The target is protein FliT from Marinobacterium, a helical protein whose family is known for chaperoning parts of the bacterial flagellum.

Target sequence: MKPIQECALRLLQSTLALVDAAKAGELSSIDSIQQQRQHLIAELDLLSHQPDDEETLLQIRRIIEQSRELENQASSLLQQQRDEANRTLSKLKVSKKARKAYGEF

The binder is a nanobody, a single antibody domain that mostly grips its target with three loops, CDR1, CDR2 and CDR3.

Starting binder sequence: QVQLQESGGGLVQAGGSLRLSCAASGSISSYSAMTWYRQAPGKQREWVATMVSRRNKFYASSVEGRFTLSRDNAKNTVYLQMNSLKPEDTAVYYCNLFTRRGKYWGQGTQVTVSS

The predicted pose of the binder on its target:
Amino acid sequence: MKPIQECALRLLQSTLALVDAAKAGELSSIDSIQQQRQHLIAELDLLSHQPDDEETLLQIRRIIEQSRELENQASSLLQQQRDEANRTLSKLKVSKKARKAYGEF
Amino acid sequence: QVQLQESGGGLVQAGGSLRLSCAASGSISSYSAMTWYRQAPGKQREWVATMVSRRNKFYASSVEGRFTLSRDNAKNTVYLQMNSLKPEDTAVYYCNLFTRRGKYWGQGTQVTVSS
């Protein structure tokens, strides 16, 4: 297996792990997975400067496209969690404001 | 250590079908990549298809639409269904398992497509 193929597969595998961590709410592992993915993307870019046969490039392109789709899925899940947190903060701000108004009463 | 065993190869007439199996000796994680390669005499090993999950399947342009990957998690086995076989598909077919812990190869199974 060529190094660029291995790198692309590792990127796909780590992106699947990112989706699963987002689904499970395992937020402590998200940062380390994203750091790993950043290193793999940089390595992939470096390896892509070498010429390669058409079938290898097709394989790499399809794997990268799927990894991007999975990253979008993970980002959407994380945005939902952020939105829920913001709604909770908004409720706390309204509750705090109401309590202050009555307490001055 | 994981061991891989390919099976299902044989001699078939052009237009025929075969199903290759790649059985792993241990559990295959959902993130592991199972790849089929093939090698015809005097040629370089050629990528055929890769499966990472039920949803993440990739095929070489020469086999797309004719070959289909599937898996049976209970048997730790990945299948390559090969339809509309051509003489050009004649090769030894190898499976590869790519995991976080290592890379593993099977011994290969011969596929011969007669005209």

Residues are numbered sequentially along each chain shown. Every structure and every ranking below is computed; no binding has been measured.

What does the site on the target look like? It is mostly the faces of helices, with Met1 in a loop beside them. Leu9, Leu12, Leu16, Ala17 and Ile63 offer nonpolar surface. Around them sit the acids Glu6, Asp20 and Glu55, the bases Arg10 and Arg62, and the polar Gln13 and Gln66.

How does the starting binder sit there? In CDR1, Tyr31 packs against Gln13, Leu16, Ala17 and Asp20, and hydrogen-bonds to Asp20 and, through its backbone, to Gln13. In CDR2, Val52 rests on Leu12, Asn56 hydrogen-bonds to Gln66, and Phe58 covers Leu12, Arg62, Ile63 and Gln66. In CDR3, Phe98 lies against Met1, Glu6, Leu9 and Arg10, while Lys103 forms a salt bridge with Glu6. The framework adds Trp47 on Gln59, Ser61 bonded to Glu55, and Glu64 paired with Arg62. This binder is the first reference.

## Variant 1: K103H

What happens when the CDR3 lysine that packs on Glu6 and forms a salt bridge with it becomes histidine?

Prediction: The variant is predicted to bind worse, so the reference stays. The binder settles in a different pose, where His103 only comes near Gln13. Histidine is mostly uncharged at neutral pH, so a weaker pull toward Glu6 may contribute.

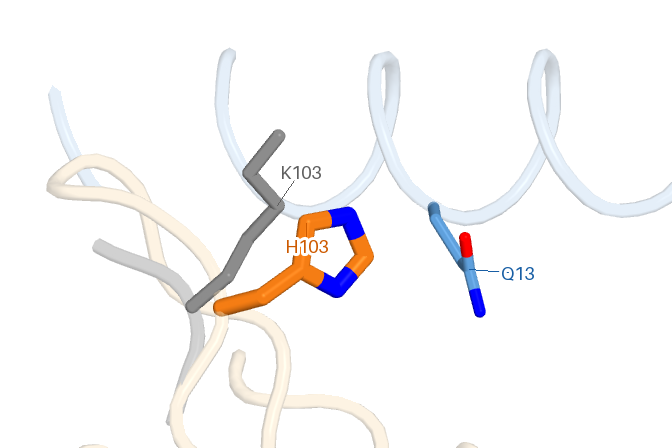
K103H with the old binder laid onto the new pose, near target residue Gln13; the old side chain is gray, the new one orange and the target's residues blue. In every panel, a dashed line is a polar contact in that particular model; only those that persist from model to model count as bonds in the text.

## Variant 2: V52I, N56D, Y59D and F98K

Three edits fall in CDR2, where Val52 packs on Leu12, Asn56 bonds to Gln66 and Tyr59 lies near Arg62. The fourth replaces Phe98, the CDR3 aromatic against Met1, Glu6, Leu9 and Arg10. Can the site accept them together?

Prediction: This is expected to be a far weaker binder, and the reference is kept. The model finds no placement it trusts, so there are no new contacts to read. A charged lysine in place of Phe98 probably suits the nonpolar surface of Met1 and Leu9 poorly, but the edits cannot be separated.

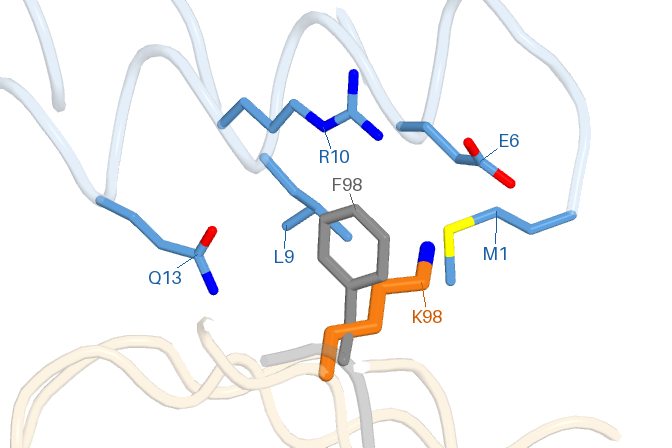
F98K laid onto the earlier design's pose, with target residues Met1, Glu6, Leu9, Arg10 and Gln13.

## Variant 3: S30K, T99N, R100Y and K103H

Ser30 in CDR1 and Thr99 and Arg100 in CDR3 have no steady contact with the target, while Lys103 holds Glu6 by a salt bridge. What do these four edits do as a group?

Prediction: The variant ranks better and becomes the new reference. Lys30 now forms a salt bridge with Asp20, and His103 hydrogen-bonds to Glu6 while packing on Met1. Asn99 and Tyr100 only approach Arg10. Val52 gains Leu16, though Ala33 loses Leu9. The new pairing of opposite charges at Asp20 is a plausible help, but no single edit can take the credit.

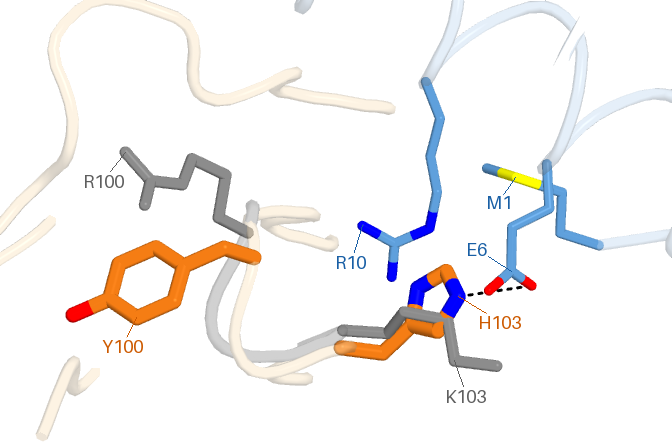
K103H and R100Y, with target residues Met1, Glu6 and Arg10.

## Variant 4: Y31W, S32N and Y100H

Tyr31 packs along Gln13, Leu16, Ala17 and Asp20 and bonds to Asp20; Ser32 sits at the edge of Gln13, and Tyr100 near Arg10. Would a larger aromatic at 31, with asparagine at 32 and histidine at 100, serve as well?

Prediction: It ranks far worse, leaving the reference unchanged. No reliable pose emerges. Tryptophan is bulkier than tyrosine and lacks its hydroxyl, which may disturb the fit beside Asp20, though the other two edits could share the blame.

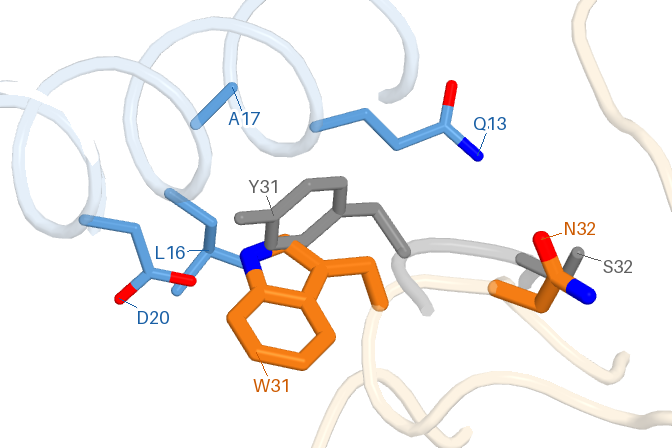
Y31W and S32N laid onto the earlier design's pose, with target residues Gln13, Leu16, Ala17 and Asp20.

## Variant 5: Y31L, F58L, F98K and Y100S

This set removes an aromatic ring at each position: Tyr31 from the Leu16 and Asp20 area, Phe58 from Leu12, Arg62, Ile63 and Gln66, Phe98 from Glu6, Leu9 and Arg10, and Tyr100 from the edge of Arg10. How much do those rings matter together?

Prediction: The variant is predicted to bind far worse, and the reference holds. The binder shifts. Leu31 has no steady contact, Leu58 keeps only Ile63 and Gln66, Lys98 moves to Gln13 and Ser14, and Ser100 reaches Ala21 and Glu26. Lys30 leaves Asp20 and ends up near Lys23, a like charge. Arg45 gains a salt bridge with Glu6, which evidently does not compensate. Lost aromatic surface is a likely factor, shared among the edits.

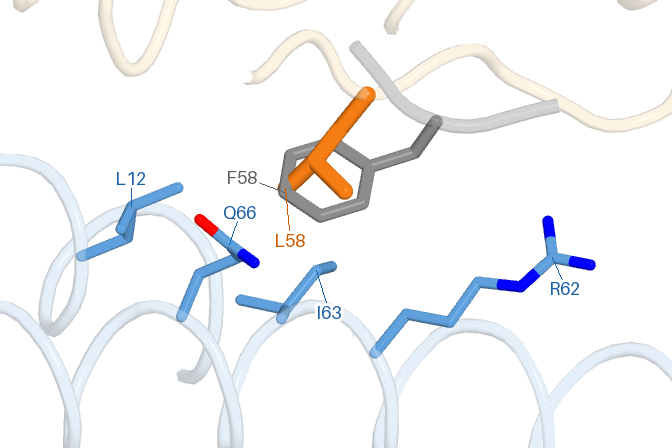
F58L, with target residues Leu12, Arg62, Ile63 and Gln66.

## Variant 6: F98Y

Phe98 packs on Glu6, Leu9 and Arg10, and its backbone hydrogen-bonds to Gln13. Does adding one hydroxyl to this ring change anything?

Prediction: It is expected to be a weaker binder, so the reference remains. The pose shifts: Tyr98 packs on Gln13 and Ala17 and hydrogen-bonds to Gln36. Lys30 loses Asp20, and Tyr31 loses its backbone bond to Gln13. The added polar group may be less at ease against Leu9 than plain phenylalanine.

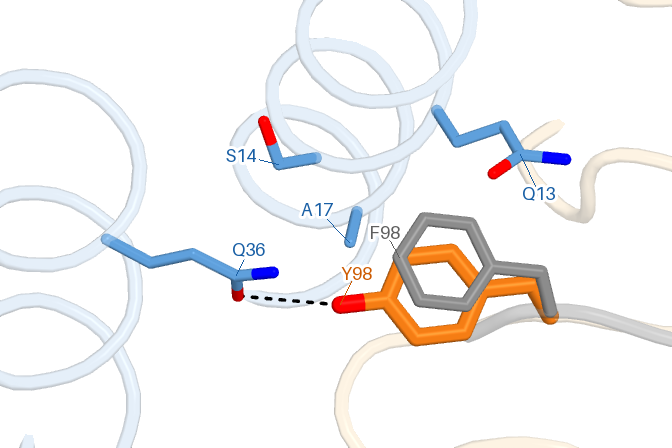
F98Y with the old binder laid onto the new pose, near target residues Gln13, Ser14, Ala17 and Gln36.

## Variant 7: N56G, F58A and F98L

Asn56 hydrogen-bonds to Gln66, Phe58 covers Leu12, Arg62, Ile63 and Gln66, and Phe98 lies on Glu6, Leu9 and Arg10. Can all three be trimmed?

Prediction: The variant ranks far worse and is not carried forward. Leu98 retains the contacts of Phe98, including the backbone bond to Gln13. Gly56 merely skirts Gln66, Ala58 keeps only Arg62 and Ile63, and Ser61 drops its bonds to Glu55. The smaller CDR2 side chains probably leave nonpolar target surface less well covered, although the trial does not isolate them.

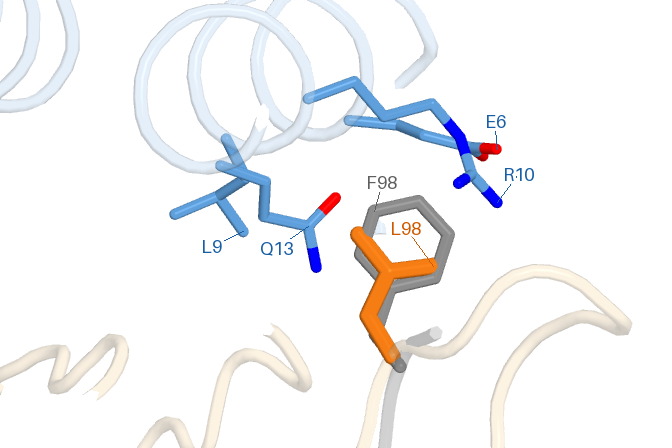
F98L, with target residues Glu6, Leu9, Arg10 and Gln13.

## Variant 8: N56I

Asn56, in CDR2, packs on Gln66 and hydrogen-bonds to it. What if a nonpolar isoleucine stands there instead?

Prediction: Far worse binding is predicted, and the reference stays in place. The binder adopts a different pose, with Ile56 against Leu44 and Ser48. Isoleucine's side chain cannot hydrogen-bond to Gln66, which may loosen the original placement. Because the whole binder moves, this says little about how isoleucine would fare beside Gln66 itself.

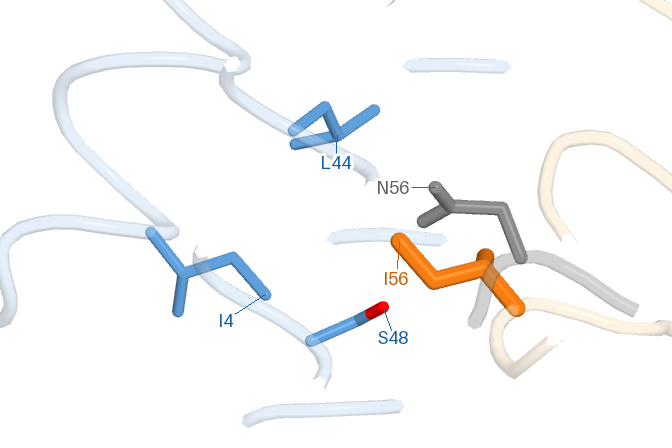
N56I with the old binder laid onto the new pose, near target residues Ile4, Leu44 and Ser48.

## Variant 9: K30I, S32Y, V52M and F58L

Lys30 pairs with Asp20, Ser32 grazes Gln13, Val52 packs on Leu12 and Leu16, and Phe58 spans Leu12 to Gln66. Can CDR1 and CDR2 take four edits that are mostly nonpolar?

Prediction: This ranks far worse than the reference, which is retained. There is no dependable pose to interpret. Isoleucine carries no charge to answer Asp20, one plausible loss among several that remain tangled together.

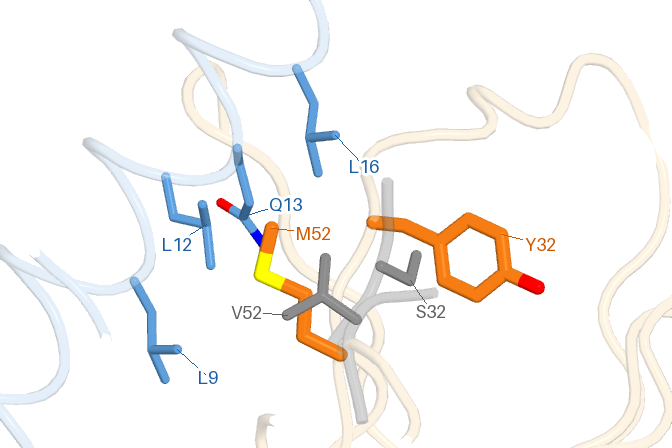
V52M and S32Y, with target residues Leu9, Leu12, Gln13 and Leu16.

## Variant 10: S29N, F58Y, N99D and Y100G

Ser29 has no steady contact, Phe58 packs on Leu12, Arg62, Ile63 and Gln66, and Asn99 and Tyr100 lie close to Arg10. Does this mix of edits shift the balance?

Prediction: The variant is expected to bind about as well as the reference, which is kept. Tyr58 preserves the packing of Phe58 and adds a hydrogen bond to Gln66. Gly100 makes a backbone bond to Arg10, and Ala33 regains Leu9. Against that, Val52 loses Leu16 and Asn56 no longer packs on Gln66. Gains and losses may roughly cancel.

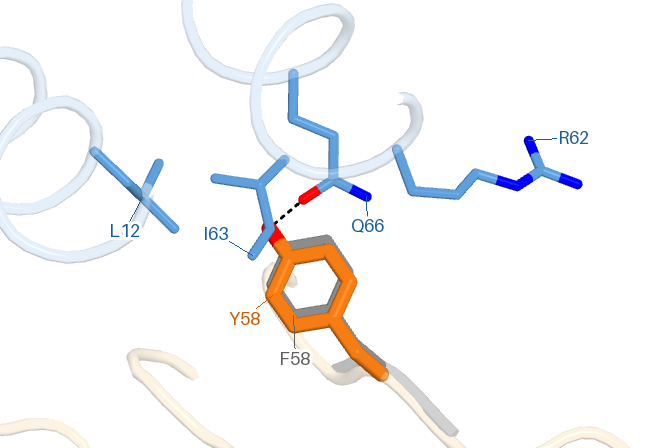
F58Y, with target residues Leu12, Arg62, Ile63 and Gln66.

## Variant 11: T35L, F98N and Y100Q

Thr35 sits at the edge of Met1, Phe98 packs on Glu6, Leu9 and Arg10, and Tyr100 is near Arg10. Could more nonpolar surface at 35 offset polar side chains at 98 and 100?

Prediction: It is predicted to bind worse, and the reference continues. Leu35 does pack on Met1, and Ala33 touches Leu9. Asn98 keeps the backbone bond to Gln13 and gains a hydrogen bond to Glu6, but gives up the ring's packing. Small, polar asparagine is probably a poor substitute beside Leu9, though the edits came together.

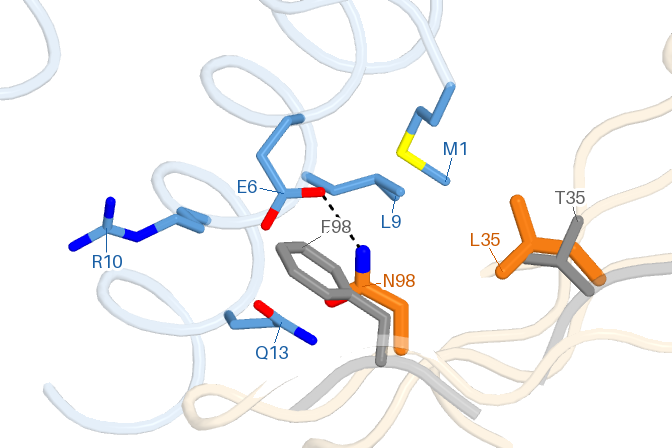
F98N and T35L, with target residues Met1, Glu6, Leu9, Arg10 and Gln13.

## Variant 12: T50I, Y59L, F98M and N99L

Thr50 lies near Leu9 and Gln59, Tyr59 near Glu55 and Arg62, and Asn99 near Arg10, while Phe98 packs on Glu6, Leu9 and Arg10. Do four nonpolar replacements strengthen the grip?

Prediction: The variant is expected to be a far weaker binder, so nothing changes in the reference. Yet Met98 keeps the packing of Phe98 and adds Met1, Ile50 packs on Leu9, and the backbones of Leu99 and Tyr100 bond to Arg10. The one listed loss is Asn56's packing on Gln66. These contacts do not explain so large a drop.

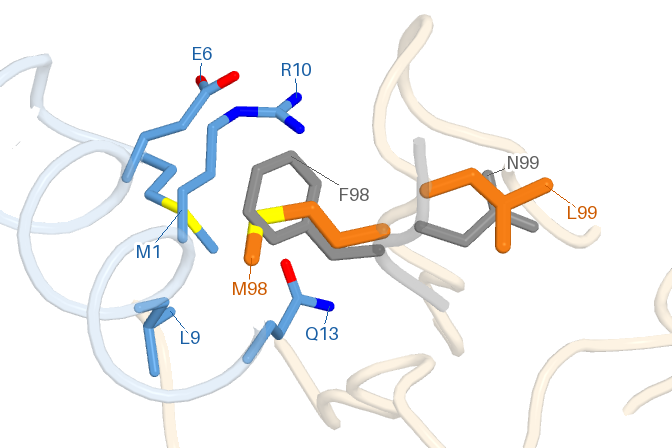
F98M and N99L, with target residues Met1, Glu6, Leu9, Arg10 and Gln13.

## Variant 13: K30Y, Y31R, V52Q and H103S

Here Lys30 gives up its partner Asp20, Tyr31 its place along Gln13, Leu16, Ala17 and Asp20, Val52 its packing on Leu12 and Leu16, and His103 its contacts with Met1 and Glu6. Can the replacements form a new set of contacts?

Prediction: The variant ranks far worse, and the reference is unchanged. The model settles on no trustworthy pose. Polar glutamine is likely a poor match for Leu12 and Leu16, but its share cannot be told apart from the rest.

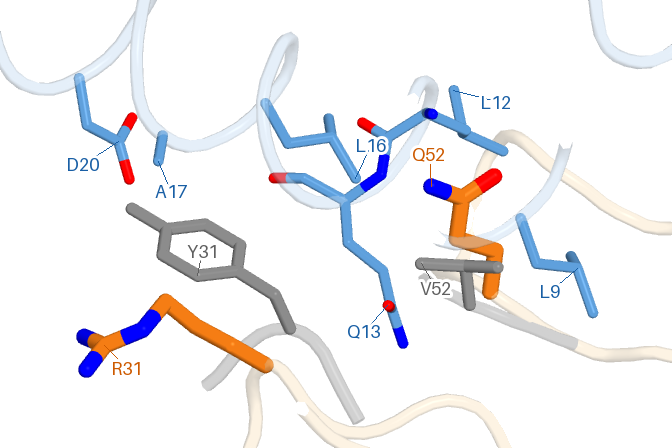
Y31R and V52Q laid onto the earlier design's pose, with target residues Leu9, Leu12, Gln13, Leu16, Ala17 and Asp20.

## Variant 14: S32D

Ser32, in CDR1, only grazes Gln13. Is such a lightly engaged position free to carry a negative charge?

Prediction: Far worse binding is predicted, and the reference stands. The pose can no longer be assigned with confidence. Since serine had so little contact to lose, the contacts leave this result unexplained.

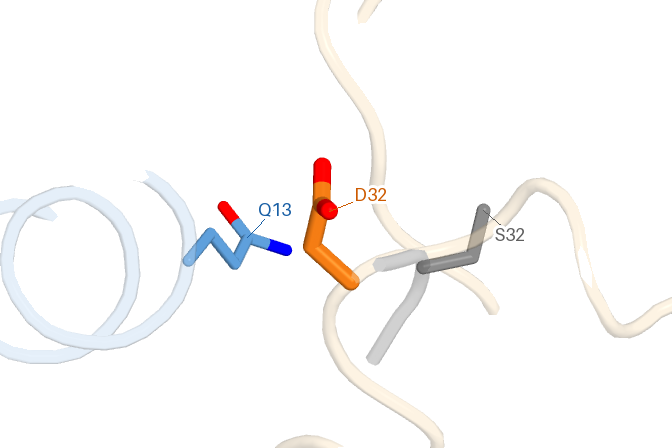
S32D laid onto the earlier design's pose, with target residue Gln13.

## Variant 15: R101I

Arg101, in CDR3, makes no steady contact with the target. Does it matter if its charge is replaced by a nonpolar side chain?

Prediction: The variant ranks level with the reference, which is kept. Ile101 also stays clear of the target, while His103 additionally packs on Glu6. A side chain that touches nothing steadily would be expected to matter little here.

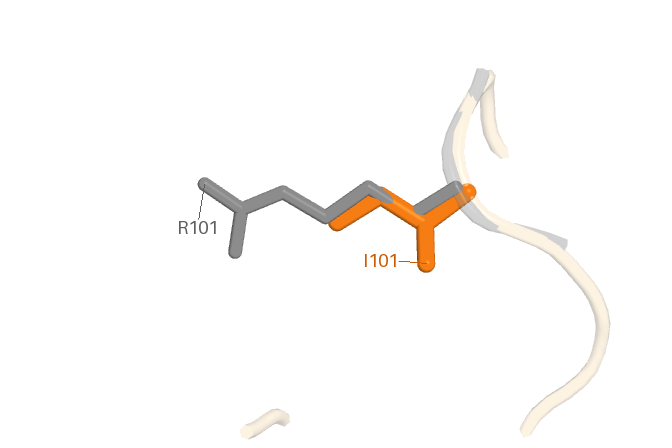
R101I, where no target residue is close enough to be drawn.

## Variant 16: G102H

Gly102 is another CDR3 residue without steady contact. What can a histidine do there?

Prediction: It is predicted to bind better and becomes the new reference. His102 itself still has no steady contact. Its neighbors change instead: Tyr100 packs on Arg10 and bonds to it through its backbone, and Ala33 packs on Leu9. Glycine is unusually flexible, so replacing it may steady the loop, an indirect effect.

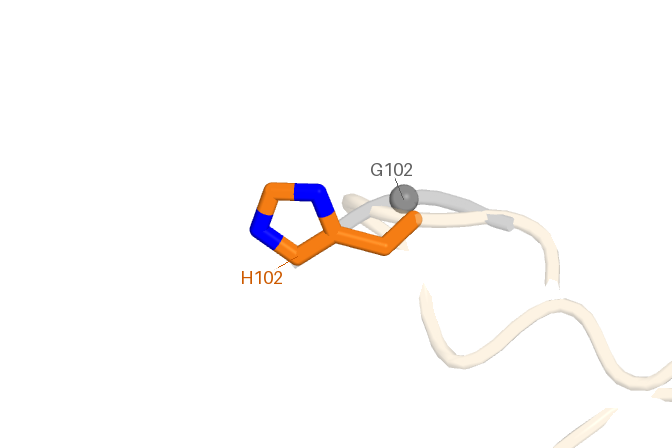
G102H, where no target residue is close enough to be drawn.

## Variant 17: S32D, N56I and R101I

In the current reference, Ser32 grazes Gln13, Asn56 bonds to Gln66 and packs on it, and Arg101 comes near Arg10. Two of these edits, S32D and N56I, ranked far worse alone on an earlier reference. What happens when all three are combined on this one?

Prediction: The variant ranks better and is carried forward as the reference. Ile56 now packs on Leu12 and Gln66, while Asp32 and Ile101 remain marginal and Tyr31 loses its packing on Gln13. Nonpolar isoleucine suits Leu12, which may help, but the gain belongs to the group. It also shows that an edit's effect can depend on its background.

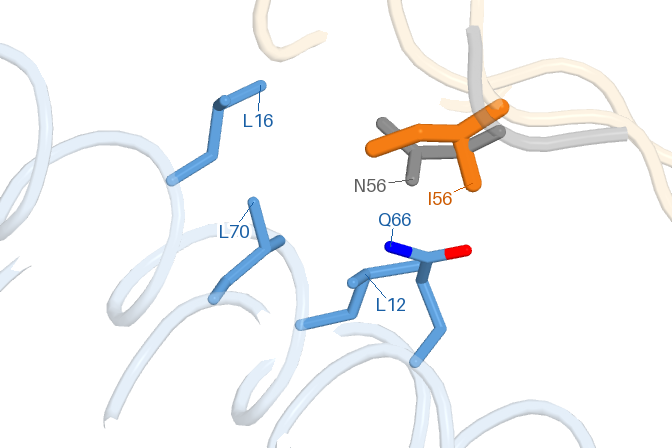
N56I, with target residues Leu12, Leu16, Gln66 and Leu70.

## Variant 18: T35E

Thr35 sits in CDR1 with only slight contact to Met1. Can it become an acid?

Prediction: This is expected to be a far weaker binder, and the reference is retained. No pose can be trusted. A negative charge close to nonpolar Met1 is probably unwelcome.

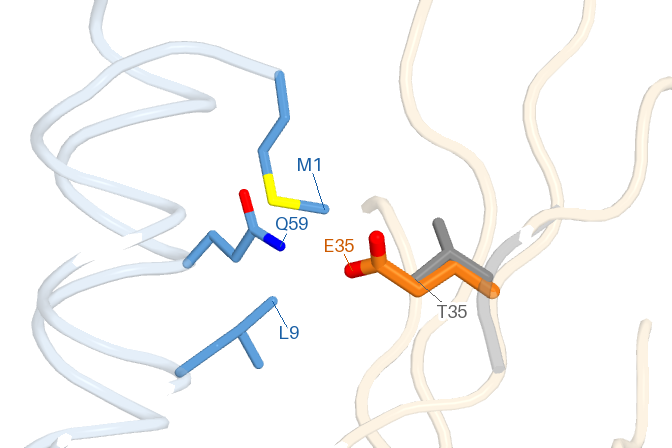
T35E laid onto the earlier design's pose, with target residues Met1, Leu9 and Gln59.

## Variant 19: Y31H, F58A, F98L and Y100R

Tyr31 packs on Leu16, Ala17 and Asp20, Phe58 on Leu12, Arg62, Ile63 and Gln66, Phe98 on Glu6, Leu9 and Arg10, and Tyr100 on Arg10 and Gln13. Can the site spare all four rings for these replacements?

Prediction: The variant ranks far worse, so the reference stays. His31 keeps its bonds to Gln13 and Asp20 but packs only on Leu16. Leu98 holds all of Phe98's contacts. Ala58 touches only Arg62, and Arg100 keeps its backbone bond to Arg10 without the packing. Alanine is probably too small to cover what Phe58 covered, though the four edits are not separated.

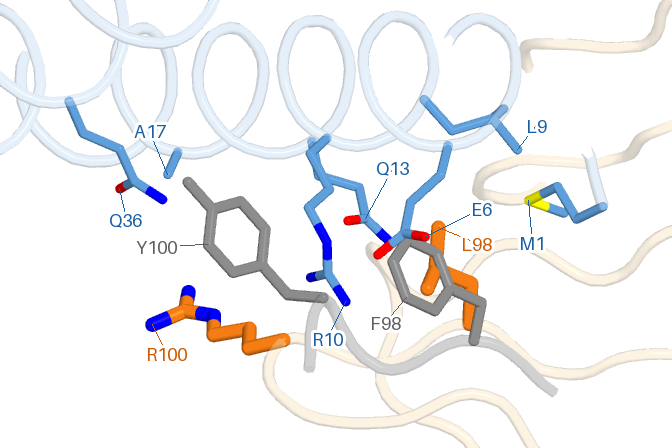
F98L and Y100R, with target residues Met1, Glu6, Leu9, Arg10, Gln13, Ala17 and Gln36.

## The overall best

Which design leads at the end? It is the one from Variant 17, combining S30K, S32D, N56I, T99N, R100Y, R101I, G102H and K103H. It is predicted to bind far better than the starting binder, and its modelled interface is confident.

Final binder sequence: QVQLQESGGGLVQAGGSLRLSCAASGSISKYDAMTWYRQAPGKQREWVATMVSRRIKFYASSVEGRFTLSRDNAKNTVYLQMNSLKPEDTAVYYCNLFNYIHHYWGQGTQVTVSS

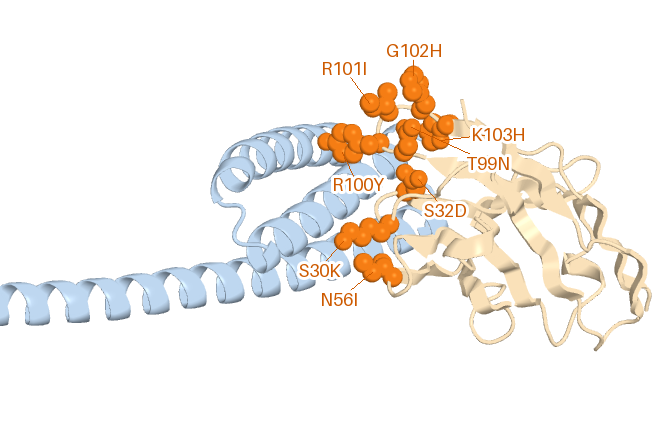
The whole final complex, with the target pale blue, the binder pale orange and the side chains that differ from the start shown as orange spheres.

## What this target wants from a binder

Which positions carry the interface? The predictions favor aromatic side chains at 31, 58 and 98. At 98, phenylalanine is the safest choice: tyrosine alone ranks worse, and leucine or methionine can keep the contacts yet appears only in groups that fail. At 58, phenylalanine works and tyrosine is tolerated in a mixed set, whereas leucine and alanine occur only in far weaker groups. At 31, every replacement tried belongs to a far weaker group, so keeping tyrosine is prudent.

Where do charge and polarity help? Lysine at 30 suits Asp20. Position 103 should answer Glu6, by lysine's charge or histidine's hydrogen bond, though histidine ranked better only alongside other edits. The framework links from Ser61 to Glu55 and Glu64 to Arg62 persist in the final design and were never edited, so they are sensible to keep. Position 52 favors a small nonpolar side chain such as valine against Leu12.

What calls for caution? The predictions disfavor an acid at 35, and lysine at 98 appears only in failing groups. Aspartate at 32 and isoleucine at 56 depend on context: each fails alone on one background, yet both belong to the best design. Finally, residues that barely meet the target, such as His102, can still matter, perhaps by shaping the loop around them.